Researcher: The target is a bacterial DUF433 domain-containing protein: MELERYFDFLSPDDIRIKGTRVGIETVLDDYLDGSSPEEIAARDRSLSLEQVYATLLYYFHNRAQMDAYLEAWRAYTEAAWQEQERNPSPAVRRLRELKAHSASGVGIPAL

The starting design is an antibody Fv: VH: QVQLVQSGAEVKKPGASVKVSCKASGYTFPKDIFHWVRQAPGQGLEWMGRIIYFNGSTKYAPRLQDRVTMTRDTSTSTVYMELSSLRSEDTAVYYCARGLLFGGMDYWGQGTTVTVSS VL: DVVMTQSPLSLPVTLGQPASISCKSSQSLRLHYEFTGLHWFQQRPGQSPRRLIYKASDRDSGVPDRFSGSGSGTDFTLKISRVEAEDVGVYYCMQEVQLPLTFGQGTRLEIK

The predicted pose of the binder on its target:
Amino acid sequence: MELERYFDFLSPDDIRIKGTRVGIETVLDDYLDGSSPEEIAARDRSLSLEQVYATLLYYFHNRAQMDAYLEAWRAYTEAAWQEQERNPSPAVRRLRELKAHSASGVGIPAL
Amino acid sequence: QVQLVQSGAEVKKPGASVKVSCKASGYTFPKDIFHWVRQAPGQGLEWMGRIIYFNGSTKYAPRLQDRVTMTRDTSTSTVYMELSSLRSEDTAVYYCARGLLFGGMDYWGQGTTVTVSS
Amino acid sequence: DVVMTQSPLSLPVTLGQPASISCKSSQSLRLHYEFTGLHWFQQRPGQSPRRLIYKASDRDSGVPDRFSGSGSGTDFTLKISRVEAEDVGVYYCMQEVQLPLTFGQGTRLEIK
């Protein structure tokens, strides 16, 4: 099917947009959270609008299986986000410290 | 490598409930799916439902959905299946099994015999 | 529900001879793309089931190469090229394309 040429199928539960490292779940979660295809493509320069629409079409064409796909990926994504909150990278810790100083009325130090 | 160790055999009366545990040893991934499958004496396999380990999301077989509850406790790496309003036809070996979505069940517990008799 | 039909239900085989088990589904087991939601399990006497083949044709780790799976759509086959004594047991196919997940009735393989 020509639609499937937009993707790399690493496994039945891991589908990425061809030519990128972006999993389809990233695009689909953004869309289902209310982002337009145009907003999604604008936020990620690795994605064309054509690729975003192809991802949405693939989702709706395979709705039941892709709903299961997204449910499993949301569990994985939530776990990764919780680990980042518990043990943030040095860069994330520094950014949070800079934002905390700005919120207290202290100017942001030069980066 | 994962091993699934289930709780011991149970004898119950009709109308009671049973709760079977399944402890995973070894590493478990957030996307791991745990299934419960039962096998009545001399019969084939019947899928009862599944739970996604990390977030506790469940789906149940329609035939059982008003009587079955699946839960998990990530602090003990344990999943649970509870079946209420037991009947004699619920007599079976109950298996927990693990897998990734669309990969089937790659690890199975040893089974838990539940006998429902008056 | 997707109905899974196995044949034969009883399969006596002479040691060293091939065996073939058919599994047919009431609807296509094509997943998205080219993946197939059809898996095979072996249950030896007194034991839990064990995955043999997943996605119709992928052999699980530790499964001898005398086991192979084939088929697509609604028709699937498990083959054992040379049956050994340890192969005695019941073989089940299972679909994973829609809930509830459903198994075939099982095929009992026996040495005659």

How does it sit?

Modeller: Every structure and outcome here is predicted, and none is measured. Binder residues are marked HC (heavy chain) or LC (light chain), numbered sequentially along each.

HC K31 forms a salt bridge with the target's loop residue D13, while CDR-H2 lies along the helical stretch from target E71 to Q82. CDR-H3 touches target P12, Q65 and A68, and CDR-L1 covers the patch around target F9, P12 and Y58.

Researcher: What do HC F54→G and LC V97→K do?

Modeller: HC F54 rests against target A75, E78, A79 and Q82; LC V97 has no stable contact. The mutant scores above the start and becomes the current lead. The glycine only grazes the helix, and the lysine brushes target Q65. HC I52 gains contact with target A75, and HC N55 with target E78, so removing the ring may let CDR-H2 settle, though neither edit is tested alone.

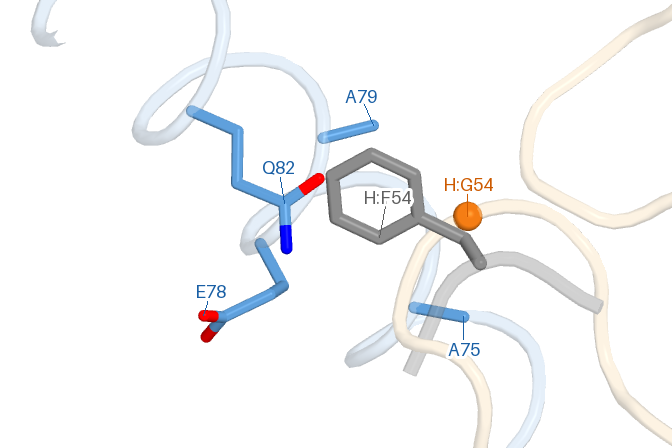
HC F54→G beside target A75, E78, A79 and Q82, with the old side chain gray, the new residue orange and the target blue. Dashes in these pictures mark polar contacts in a single prediction; the description keeps to bonds found in a majority of the models.

Researcher: And adding HC I33→Y with HC G103→L?

Modeller: Neither original residue touches the target consistently. This pair scores above the current lead, and both edits carry forward. The tyrosine reaches target A72 and the leucine meets target P12. Either or both probably fill unused space.

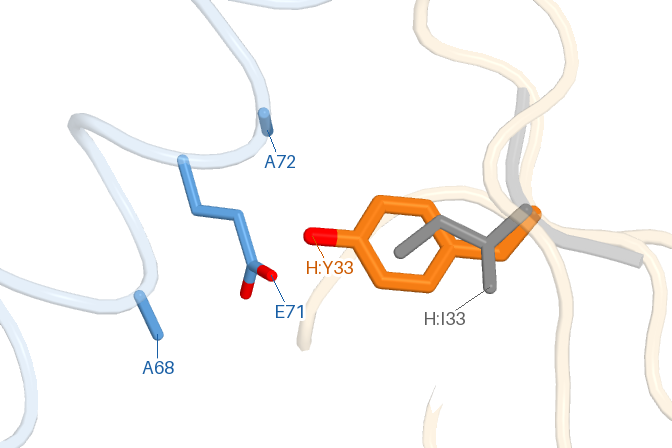
HC I33→Y with target A68, E71 and A72.

Researcher: How about HC L101→I and LC F35→H?

Modeller: HC L101 touches target D13 and A68, and LC F35 covers target F9, S11 and P12. The result is far below the current lead. Isoleucine keeps only target A68, histidine only target P12. Branching near the backbone may fit poorly, or the polar ring may be unsuited to this patch.

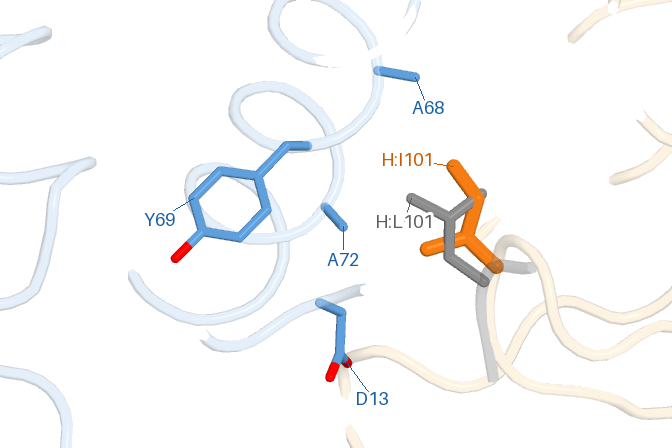
HC L101→I with target D13, A68, Y69 and A72.

Researcher: What about HC K31→R with LC H32→L?

Modeller: HC K31 pairs with target D13 and hydrogen-bonds to its backbone. LC H32 bonds to the backbone of target P12 and touches target N62, Q65 and M66. This mutant scores below the current lead. Arginine preserves the salt bridge, but both backbone bonds disappear. New contacts, including the leucine's with target Y58, apparently fail to compensate.

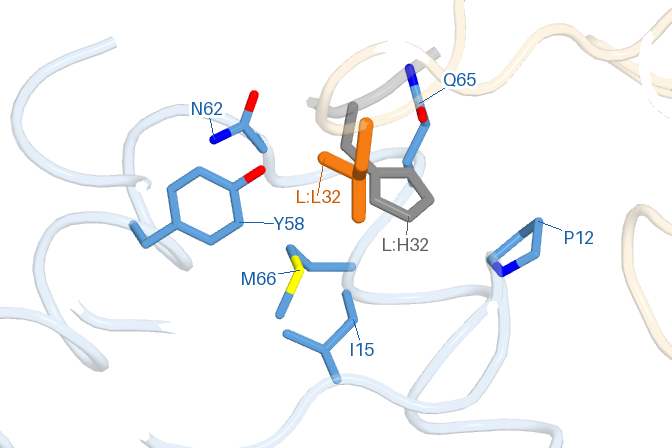
LC H32→L among target P12, I15, Y58, N62, Q65 and M66.

Researcher: And HC L100→I with HC F102→R?

Modeller: HC L100 grazes target D13, while HC F102 lies against target P12 and Q65. The mutant falls far below the current lead and has no reliable placement. Trading an aromatic face for a charge could spoil the packing, but there are no contacts to confirm that.

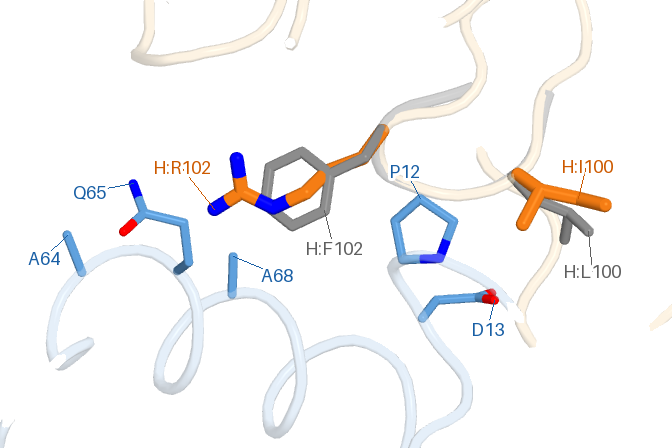
HC F102→R and HC L100→I, overlaid on the earlier pose, near target P12, D13, Q65 and A68.

Researcher: What happens with HC F102→I and LC L31→N?

Modeller: Both original residues touch target Q65, and HC F102 also meets target P12. These edits score far below the current lead. The pose is uncertain, so lost hydrophobic packing around target Q65 is only a guess.

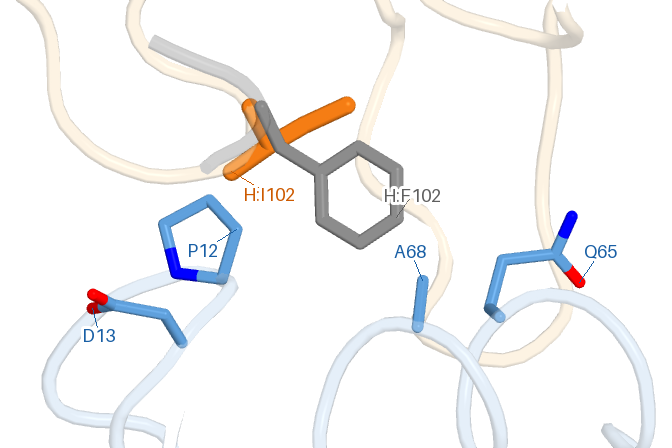
HC F102→I, overlaid on the earlier pose, near target P12, D13, Q65 and A68.

Researcher: How do HC I52→S and LC Y33→D fare?

Modeller: HC I52 sits against target E71 and A75. LC Y33 touches target E4 and F9, with a backbone hydrogen bond to target Y58. The pair lands far below the current lead, without a dependable pose. Both edits remove nonpolar surface, and aspartate might also repel target E4.

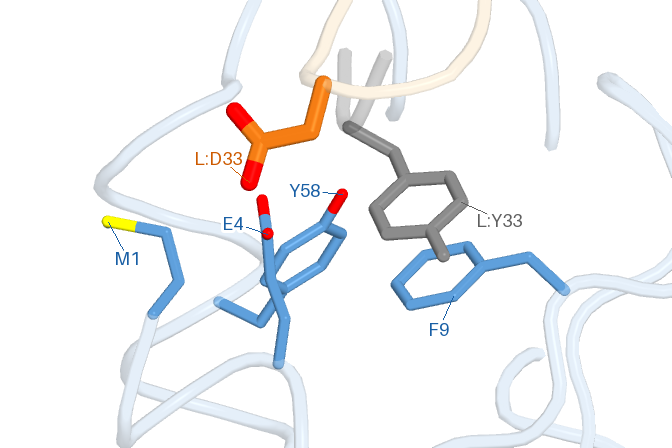
LC Y33→D, overlaid on the earlier pose, near target M1, E4, F9 and Y58.

Researcher: And HC L101→N with HC L103→F?

Modeller: HC L101 contacts target D13 and A68, and HC L103 contacts target P12. This mutant also scores far below the current lead, and how it sits is unresolved. Asparagine may be too polar, or phenylalanine too bulky.

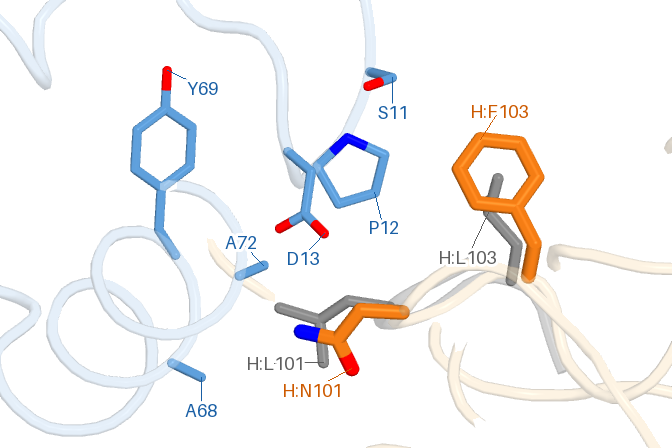
HC L101→N and HC L103→F with target P12, D13, A68 and Y69.

Researcher: What does HC L100→R do alone?

Modeller: The leucine only skims target D13. Arginine scores above the current lead and is kept. It forms a salt bridge with target D13, against which HC K31 now packs too, while HC K59 pairs with target E71. The likely benefit is a positive charge placed beside an acidic side chain.

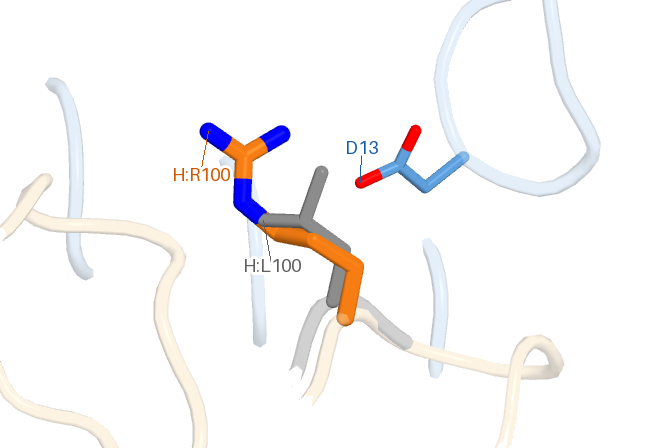
HC L100→R beside target D13.

Researcher: What about HC F102→Y and LC F35→L?

Modeller: HC F102 touches target P12 and Q65; LC F35 spans target F9, S11 and P12. Scoring above the current lead, this mutant takes its place. Tyrosine keeps the same partners, leucine retains only target P12, and LC H32 loses its contacts with target P12 and I15. The contacts don't explain the gain.

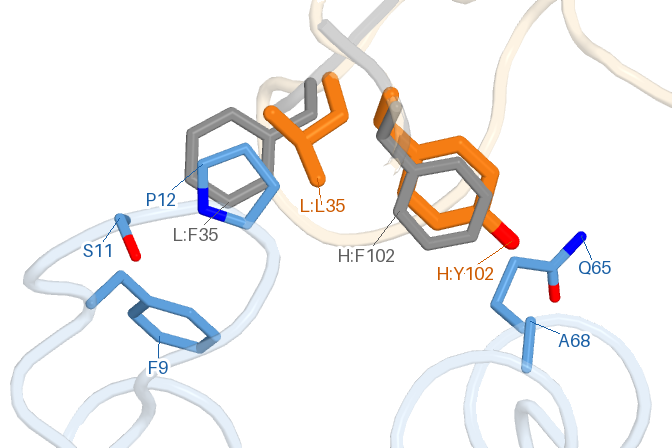
HC F102→Y and LC F35→L with target F9, S11, P12, Q65 and A68.

Researcher: And HC K31→R together with HC L101→F?

Modeller: HC K31 engages target D13, A72, W73 and Y76, and HC L101 rests on target A68. The combination comes in far below the current lead. Arginine keeps those partners, and phenylalanine adds target D13 and Y69. The ring may crowd a site suited to leucine, although arginine could share the blame.

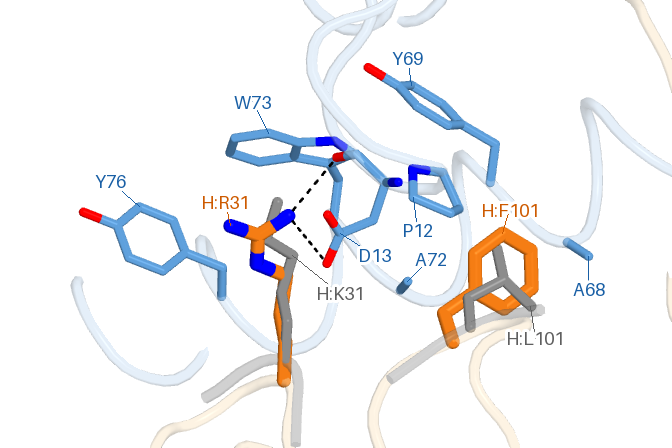
HC K31→R and HC L101→F with target D13, A68, Y69, A72, W73 and Y76.

Researcher: How about HC G54→W with LC Y33→F?

Modeller: HC G54 lightly brushes target A75, A79 and Q82, while LC Y33 lies against target E4 and F9. The mutant scores far below the current lead. Phenylalanine keeps those contacts and tryptophan meets target A79, but HC N55 loses its hydrogen bond and packing with target E78. Bulk may displace CDR-H2, though the missing tyrosine hydroxyl could also matter.

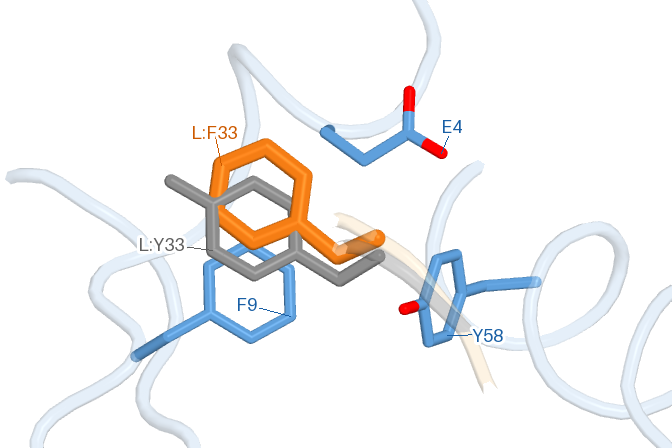
LC Y33→F with target E4, F9 and Y58.

Researcher: What do HC Y102→F and LC Q98→D change?

Modeller: HC Y102 touches target P12 and Q65; LC Q98 makes no lasting contact. The mutant scores about level with the current lead, which stays. Phenylalanine has the same partners and aspartate finds none, suggesting that this hydroxyl matters little.

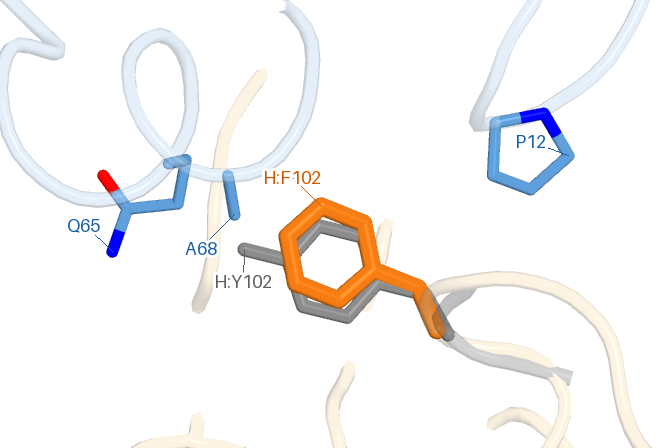
HC Y102→F with target P12, Q65 and A68.

Researcher: And HC L101→F with LC H32→R?

Modeller: HC L101 touches target A68. LC H32 hydrogen-bonds to target Y58 and nestles against target N62, Q65 and M66. Together the edits score far below the current lead, with no trustworthy pose. Either larger side chain might overfill its site.

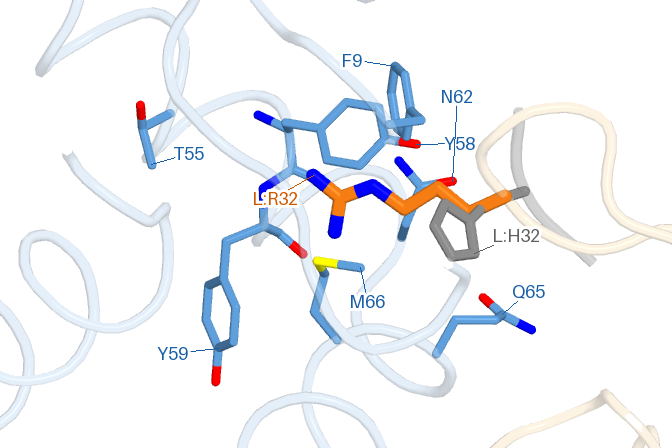
LC H32→R, overlaid on the earlier pose, near target F9, Y58, N62, Q65 and M66.

Researcher: Which design is best overall?

Modeller: The one carrying HC I33→Y, HC F54→G, HC L100→R, HC F102→Y, HC G103→L, LC F35→L and LC V97→K. It scores far above the start, and its interface is confidently predicted.

Its sequence is: VH: QVQLVQSGAEVKKPGASVKVSCKASGYTFPKDYFHWVRQAPGQGLEWMGRIIYGNGSTKYAPRLQDRVTMTRDTSTSTVYMELSSLRSEDTAVYYCARGRLYLGMDYWGQGTTVTVSS VL: DVVMTQSPLSLPVTLGQPASISCKSSQSLRLHYELTGLHWFQQRPGQSPRRLIYKASDRDSGVPDRFSGSGSGTDFTLKISRVEAEDVGVYYCMQEKQLPLTFGQGTRLEIK

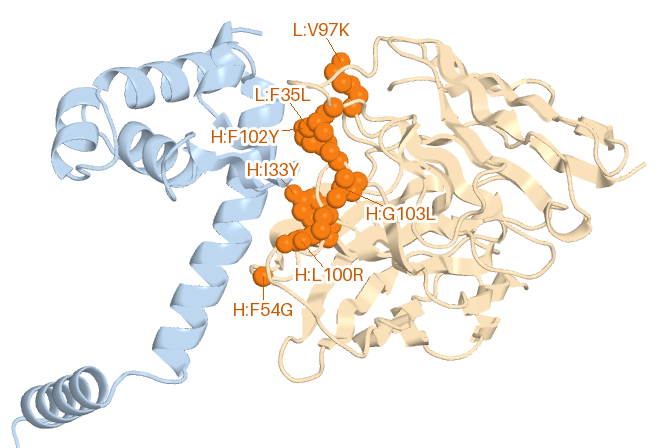
The whole final complex, with the target pale blue, the binder pale orange and side chains that differ from the start as orange spheres.

Researcher: What does this target want from a binder?

Modeller: The predictions favor positive charge around target D13, from HC K31 and HC R100, the latter being the only edit tested alone. Along the helix, they favor HC Y33 against target A72, HC I52 against target A75, and tiny HC G54. Polar partners meet the helix's acids: HC R50 and HC S57 at target E71, and HC N55 at target E78.

Around target P12, the favored set is phenylalanine or tyrosine at HC 102, with leucines at HC 103 and LC 35. HC L101 covers target A68, LC H32 bonds to target Y58, and LC Y33 lies against target E4 and F9.

The predictions argue against bulk at HC 54, arginine at HC 31, losing the ring at HC 102, and replacing HC L101, LC H32 or LC Y33. Each of those warnings rests on paired edits, so the blame on any single position is an inference.